# A nanobody against a Brevundimonas helix-turn-helix protein

A tryptophan on a helix marked the site, alongside a second tryptophan, several alanines and a loop flanked by acidic side chains. The target was a helix-turn-helix domain-containing protein from Brevundimonas sp., and the binder was a 112-residue nanobody. All structures and binding effects here were computed, and none was measured.

Target sequence: MHFRPAANDVLVAEDLAFVQWFGVSAGRARVLSMLWRAQGEIVSASCFGLSRRSVYVYVSELRMALDPGAIHTRSKSGYALTQSGLDECRAALGAMHRWWSSEAAESRSLAA

Starting nanobody: EVQLVESGGGLVQAGGSLRLSCVASGINLEDRPIAWYRQPPGNERDWVATIFRGITTYADSVKGRFTVSRDNAKNTLYLQMNSLEPEDTATYYCWDKQEKIWGQGTLVTVSS

A model of the two together, with the target as the first chain:
């Protein structure tokens, strides 16, 4: 596997958590991660590195994965997580961290 | 066909307790991401709690007061609500994140 051009361990971990908890593709998880990092602030559709049409489709799919009220459309081309969506994402990140920690502890024998 | 039926709502005094049920048919709840949402009168639906992979997560506003549990023999998810406050007044829904279906909801009214 090749390295990402702008790899960031925090970004990878968040994307993976959203993939696993919400059952979304890596591309949709990336969009959700950008919305999450904005912490409820508006993110312009142009900021996702996708066409506006692709962003529209991805956001529609994220609404199905979380719920219709998790992401508000702001103005013609901006999106933001609602407080409920932020709470759900925060809980998902915490839950996946606990899950991975539990799996690691369970599959590893007690440290010798 | 998949159906979720909520019940157990009603009128309760502040400080009281209530247990909601979500009975599923057409699916097995055991290993699915199932969530409770609530919709206060005149407001959008808010996420309350999720159970997935044996992990329960809660919105900050309900932590320590609400508990999710599951009875696999009855294919039923429960929401135990303690120390109820008037702001908990809402229609409560269960949501199957995998099938993306809602139940019909059950109304909880908490009087002061």
């Amino acid at each position: 596997m090749h390295f990402r051009p702008a790899a960031n361990d925090v970004l990878v971990a968040e994307d993976l958590a959203f993939v696993q908890w919400f059952g979304v593709s890596a591309g949709r998880a990336r969009v959700l991660s950008m919305l999450w990092r904005a912490q409820g602030e508006i993110v312009s559709a142009s900021c996702f590195g996708l066409s506006r049409r692709s962003v529209y489709v991805y956001v529609s799919e994220l609404r199905m994965a979380l719920d219709p009220g998790a992401i508000h459309t702001r103005s013609k081309s901006g999106y933001a997580l609602t407080q409920s969506g932020l709470d759900e994402c925060r809980a998902a990140l915490g839950a996946m961290h606990r899950w991975w920690s539990s799996e690691a502890a369970e599959s590893r024998s007690l440290a010798a | 066909e998949v159906q979720l039926v909520e019940s157990g709502g009603g009128l309760v005094q502040a400080g009281g307790s209530l247990r909601l049920s979500c009975v599923a048919s057409g699916i097995n709840l055991e290993d699915r991401p199932i969530a409770w949402y609530r919709q206060p009168p005149g407001n959008e639906r808010d996420w309350v709690a999720t159970i997935f992979r044996g992990i329960t997560t809660y919105a900050d506003s309900v932590k320590g007061r609400f508990t999710v549990s599951r009875d696999n023999a009855k294919n039923t998810l429960y929401l135990q609500m303690n120390s109820l406050e008037p702001e908990d007044t809402a229609t409560y829904y269960c949501w199957d994140k995998q099938e993306k279906i809602w139940g019909q909801g059950t109304l909880v009214t908490v009087s002061s």

Numbering runs sequentially along each chain and follows no antibody scheme. Each variant was made from, and compared with, the incumbent, meaning the best design so far.

## CDR2 and CDR3 side chains

I55Y replaced the CDR2 residue Ile55, which rested against the target's Ala95 and Trp99. According to the prediction, the variant bound worse than the incumbent. It had no reliable binding pose, so poor accommodation of the larger ring in this setting was only a guess.

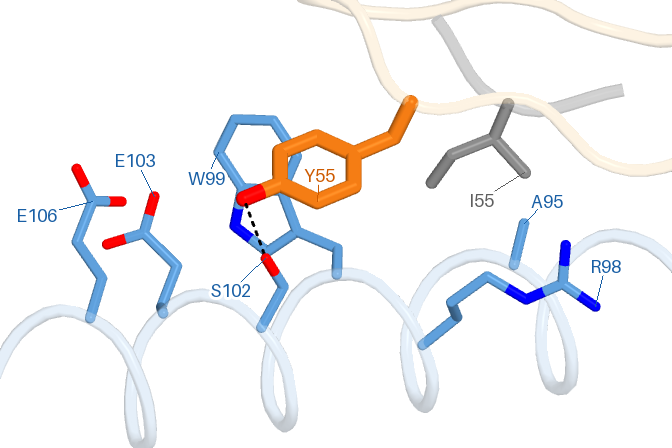
I55Y, with the old side chain in gray, the new one in orange and target residues including Ala95, Arg98 and Trp99 in blue. Here and below, any dashes link polar atoms that lie close in one sampled model; some don't hold up in repeat predictions, and the text doesn't count them.

K97S shortened Lys97 in CDR3, which hydrogen-bonded to the backbone of target Leu66 and formed a salt bridge with target Glu88. The result was a predicted loss of affinity. No dependable pose emerged, but serine probably lacked the reach and charge to engage the target's oxygens.

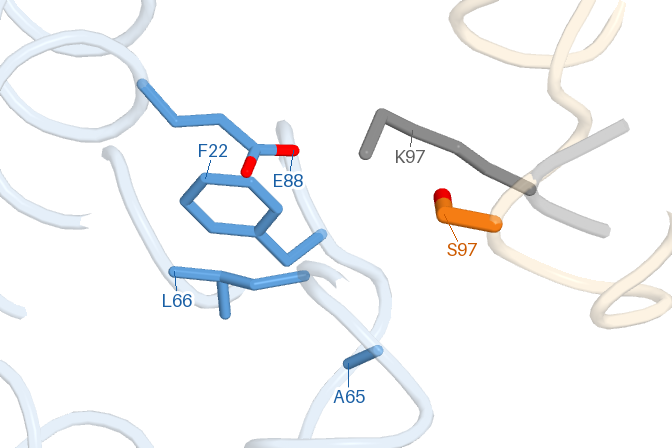
K97S beside target Ala65, Leu66 and Glu88.

R53G removed the side chain of Arg53 in CDR2, which lay against target Trp99. The binder's modelled hold on the target was weaker, and its placement uncertain. Arginine can lie along an aromatic face, and losing that contact may have been the cost.

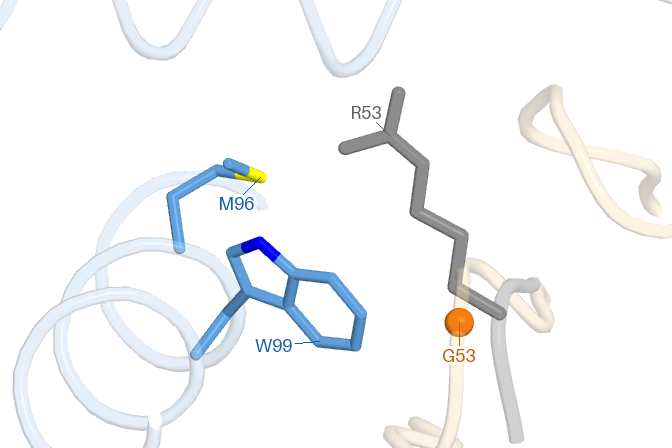
R53G near target Met96 and Trp99.

T50V/T57V/K100D changed Thr50 and Thr57 in CDR2 and Lys100 in CDR3, which touched target Trp21, Ala91 and Met64, respectively. The variant showed reduced predicted binding. With no trustworthy pose, the removal of the hydroxyls could not be separated from the charge reversal.

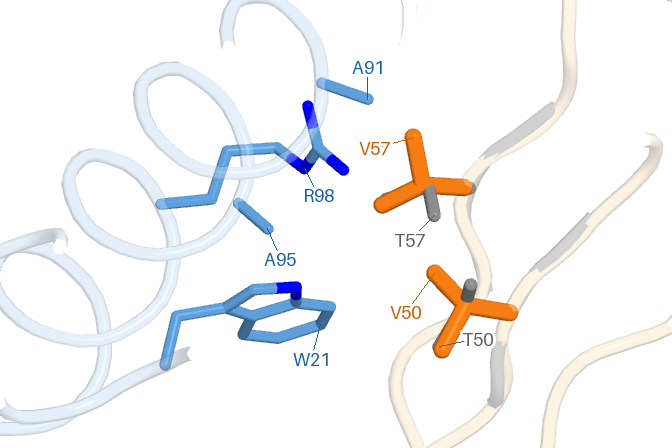
T50V and T57V laid onto the earlier design's pose, with target Trp21, Ala91 and Ala95.

I55S put a small polar residue where the binder's Ile55 met target Ala95 and Trp99. The prediction had it binding worse than the incumbent. Its contacts could not be established, though serine would be expected to cover less of this nonpolar patch.

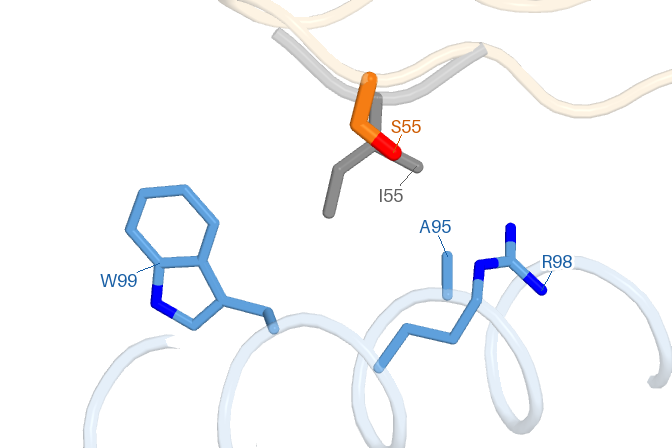
I55S laid onto the earlier design's pose, with target Ala95, Arg98 and Trp99.

R53E reversed the charge of the binder's Arg53, the neighbor of target Trp99. Predicted affinity fell. The pose was unresolved, but a carboxylate was plausibly a poorer partner than a cation for the electron-rich ring.

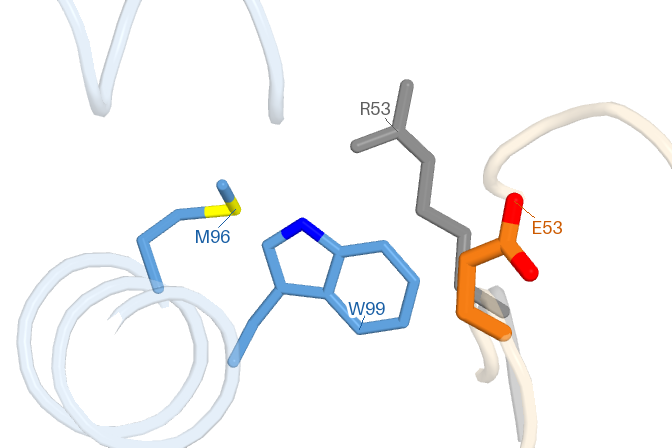
R53E near target Met96 and Trp99.

T50I exchanged the binder's Thr50, which touched target Trp21, for a larger nonpolar residue. The computed hold on the target weakened, and no clear pose was found. The position may have needed threonine's small size, its hydroxyl or both.

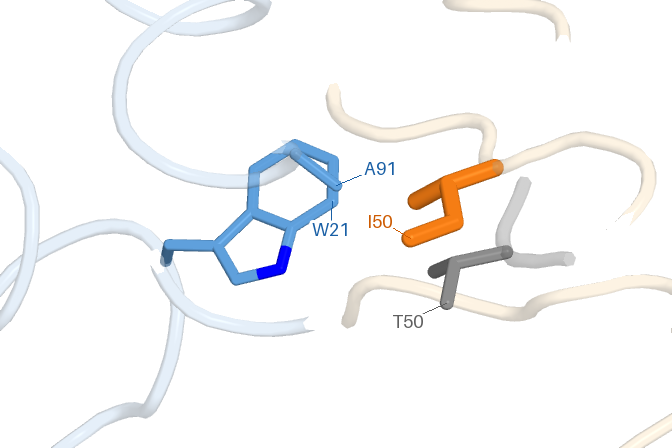
T50I beside target Trp21 and Ala91.

R53F placed an aromatic ring where the binder's Arg53 met target Trp99. The variant showed reduced binding in the model and had no settled pose. A flat hydrophobic group apparently could not replace arginine's length and charge. The starting design remained the incumbent.

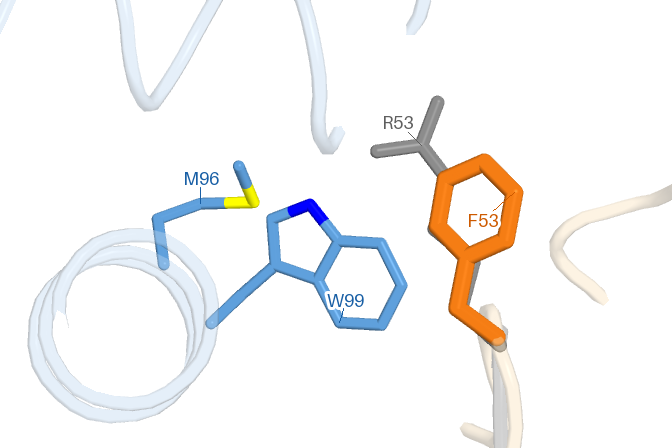
R53F near target Met96 and Trp99.

T57V, on its own, swapped a hydroxyl for a methyl on the binder's Thr57, which touched target Ala91. According to the prediction, it bound better, and it became the incumbent. Val57 kept that contact and also reached target Trp21, suggesting that a nonpolar side chain of the same shape suited this surface. The earlier triple variant's loss therefore probably involved T50V, K100D or both.

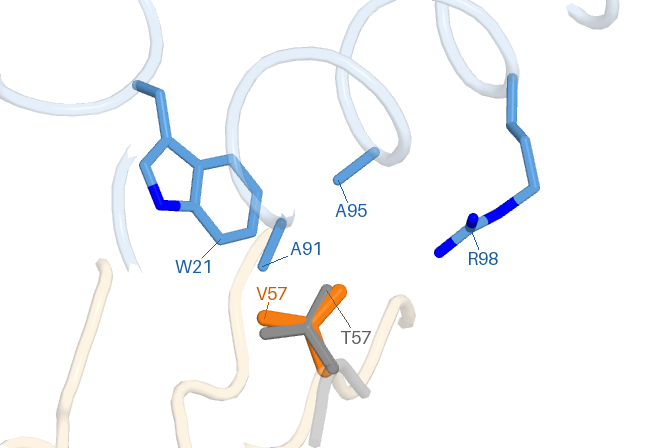
T57V among target Trp21, Ala91 and Ala95.

T50M introduced a long, flexible side chain where the binder's Thr50 met target Trp21. It brought a large predicted loss of affinity, with no reliable pose. Like the valine and isoleucine variants, it was consistent with a need for a small polar residue here.

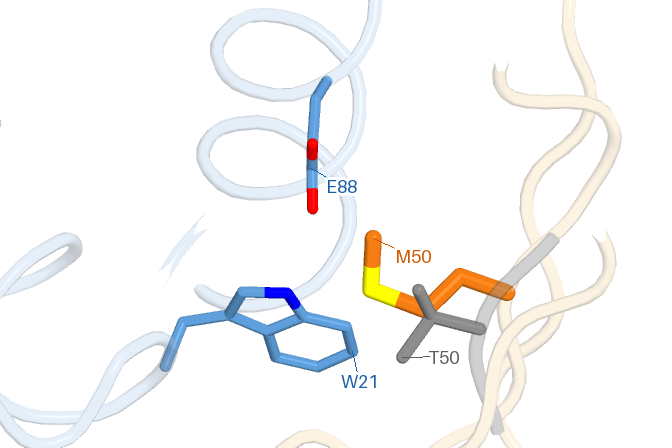
T50M with target Trp21 and Glu88.

## CDR1 and the tryptophan patch

P33G replaced Pro33 in CDR1, which had no lasting contact with the target. The binder's predicted hold was stronger, and the mutation joined T57V in the incumbent. Gly33 made no lasting contact either, but other residues shifted. The binder's Glu44 came against target His72. Its Lys97 gave up bonds to target Glu88 and the backbone of Ala65 and Leu66, and hydrogen-bonded to the backbone of Trp21 instead. A more flexible loop may have allowed this, although the contacts did not clearly explain the gain.

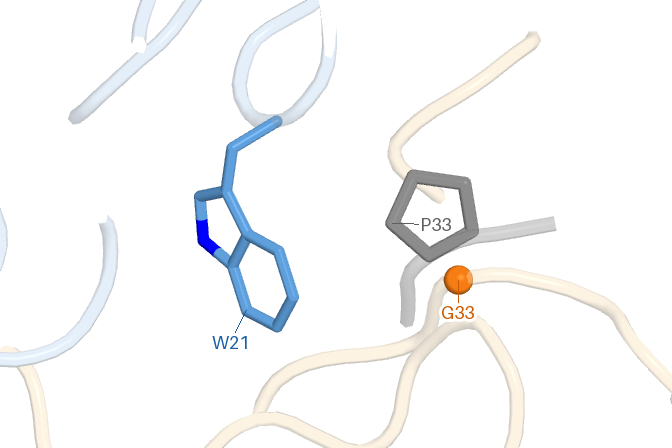
P33G near target Trp21.

I55Y was made again on this background, where the binder's Ile55 still touched target Ala95 and Trp99. The variant showed sharply reduced predicted binding and was dropped. No dependable pose was available to explain why.

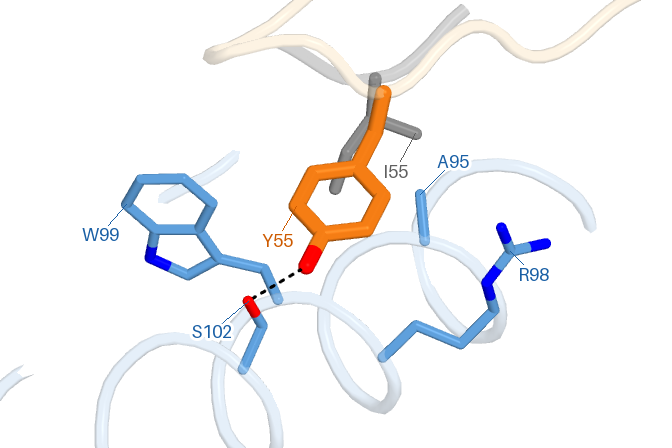
I55Y with target Ala95, Arg98, Trp99 and Ser102.

I55L/V57A/K100R altered the binder's Ile55, against target Ala95 and Trp99, its Val57, against target Trp21 and Ala91, and its Lys100, which by then had no persistent partner. The variant was predicted to bind worse than the incumbent. Leu55 kept the isoleucine's contacts and added target Trp21, whereas Ala57 lost target Ala91. Arg100 formed a salt bridge with target Glu61 and touched Met64, and the binder's Lys97 met target Phe22. Thinner packing at position 57 might have outweighed these additions, but the leucine could also have been responsible.

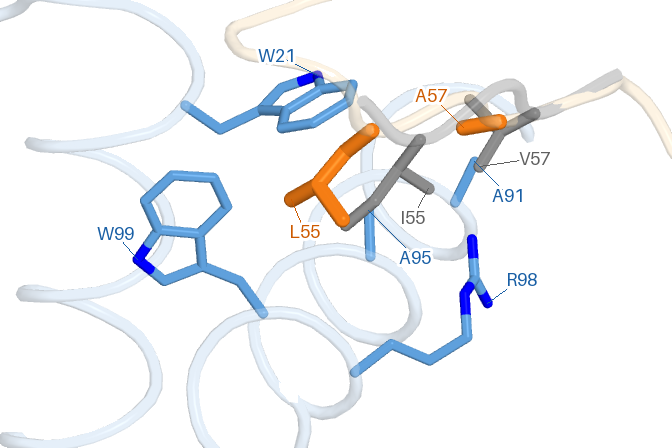
I55L and V57A against target Trp21, Ala91, Ala95 and Trp99.

## The CDR3 edge and the surface around target Trp21

K100R alone lengthened the binder's unengaged Lys100 while keeping its charge. It gave a predicted gain in affinity and was carried forward. Arg100 hydrogen-bonded to the backbone of target Gly23 and lay against target Ala65, while the binder's Glu44 lost its packing with target His72. Arginine's reach and broad hydrogen-bonding group probably found partners that lysine had missed.

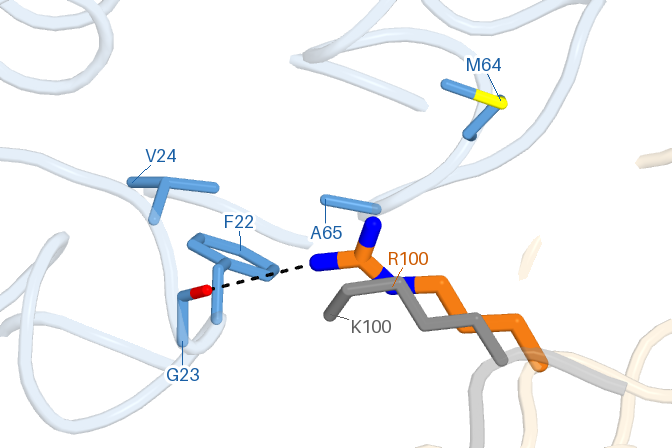
K100R beside target Gly23, Met64 and Ala65.

G33R/I55Y/W95Y changed every CDR. The binder's Gly33 had no stable contact, its Ile55 touched target Ala95 and Trp99, and its Trp95 touched target Ala65. The variant showed improved predicted binding and became the incumbent.

Arg33 hydrogen-bonded to the backbone of target Gln20 and Trp21 and lay against Trp21 and Phe22. Tyr55 contacted target Trp21, Arg98 and Trp99, and Tyr95 hydrogen-bonded to the backbone of target Met64. The binder's Phe52 also reached target Trp99, while its Lys97 moved from the backbone of target Trp21 back to that of Ala65 and Leu66. No single mutation could take the credit. Because I55Y had twice lost on its own, its fit here probably depended on the surrounding changes.

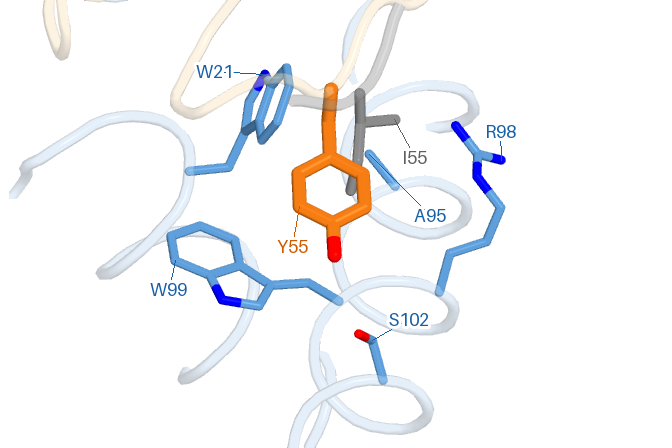
I55Y among target Trp21, Arg98 and Trp99.

R53L/Y55I/V57L put aliphatic residues across CDR2. Beforehand, Arg53 touched target Trp99, Tyr55 touched target Trp21, Arg98 and Trp99, and Val57 touched target Trp21, Ala91 and Ala95. The binder's modelled hold was far weaker. Leu53 only grazed target Gln20 and Trp99, Ile55 kept just Trp21, and Leu57 matched the valine's contacts. The binder's Phe52 also left Trp99, and salt bridges broke between binder Asp60 and target Arg90 and between binder Arg100 and target Glu61. Uncovering Trp99 was a likely cause, though the mutations were not tested separately.

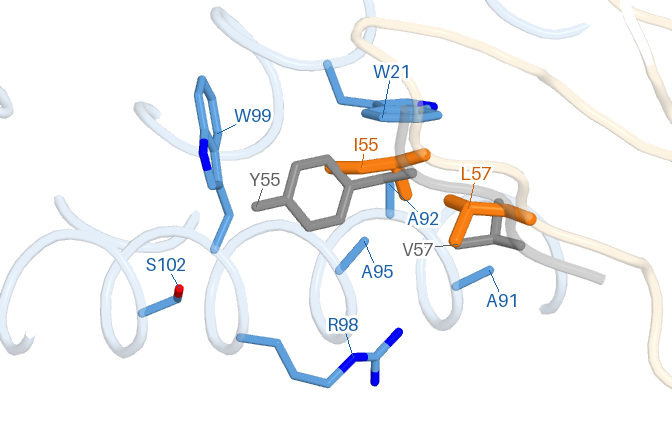
V57L and Y55I with target Trp21, Ala91, Ala95, Arg98 and Trp99.

## The whole interface

The best design overall carried P33R/I55Y/T57V/W95Y/K100R relative to the start. It was predicted to bind far better than the starting nanobody, and its interface was modelled with confidence.

Final nanobody: EVQLVESGGGLVQAGGSLRLSCVASGINLEDRRIAWYRQPPGNERDWVATIFRGYTVYADSVKGRFTVSRDNAKNTLYLQMNSLEPEDTATYYCYDKQERIWGQGTLVTVSS

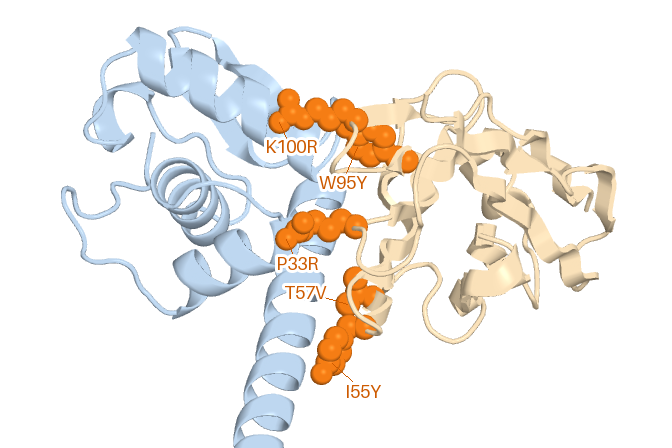
The final complex, with the target in pale blue, the binder in pale orange and side chains that differ from the start as orange spheres.

The predictions favored a binder that covered both target tryptophans. The binder's Arg33, Thr50, Phe52, Tyr55 and Val57 surrounded Trp21, while its Phe52, Arg53 and Tyr55 covered Trp99. The preferred side chains were a small polar threonine at 50, arginine at 53 and a compact nonpolar valine at 57. Tyrosine at 55 was favored only in the design that also had Arg33, Tyr95 and Arg100, and isoleucine did better in the earlier backgrounds.

Along the target's stretch from Glu61 to Leu66, the predictions favored hydrogen-bond donors and long cations. The binder's Tyr95 and Lys97 engaged the backbone, with Lys97 also pairing with target Glu88 and Arg100 with target Glu61. Framework residues Tyr37, Glu44, Trp47 and Asp60 made contacts too, but were never varied.

The predictions argued against larger hydrophobic residues at binder position 50, replacing Arg53, serine at 55 or 97, and introducing Tyr55 by itself.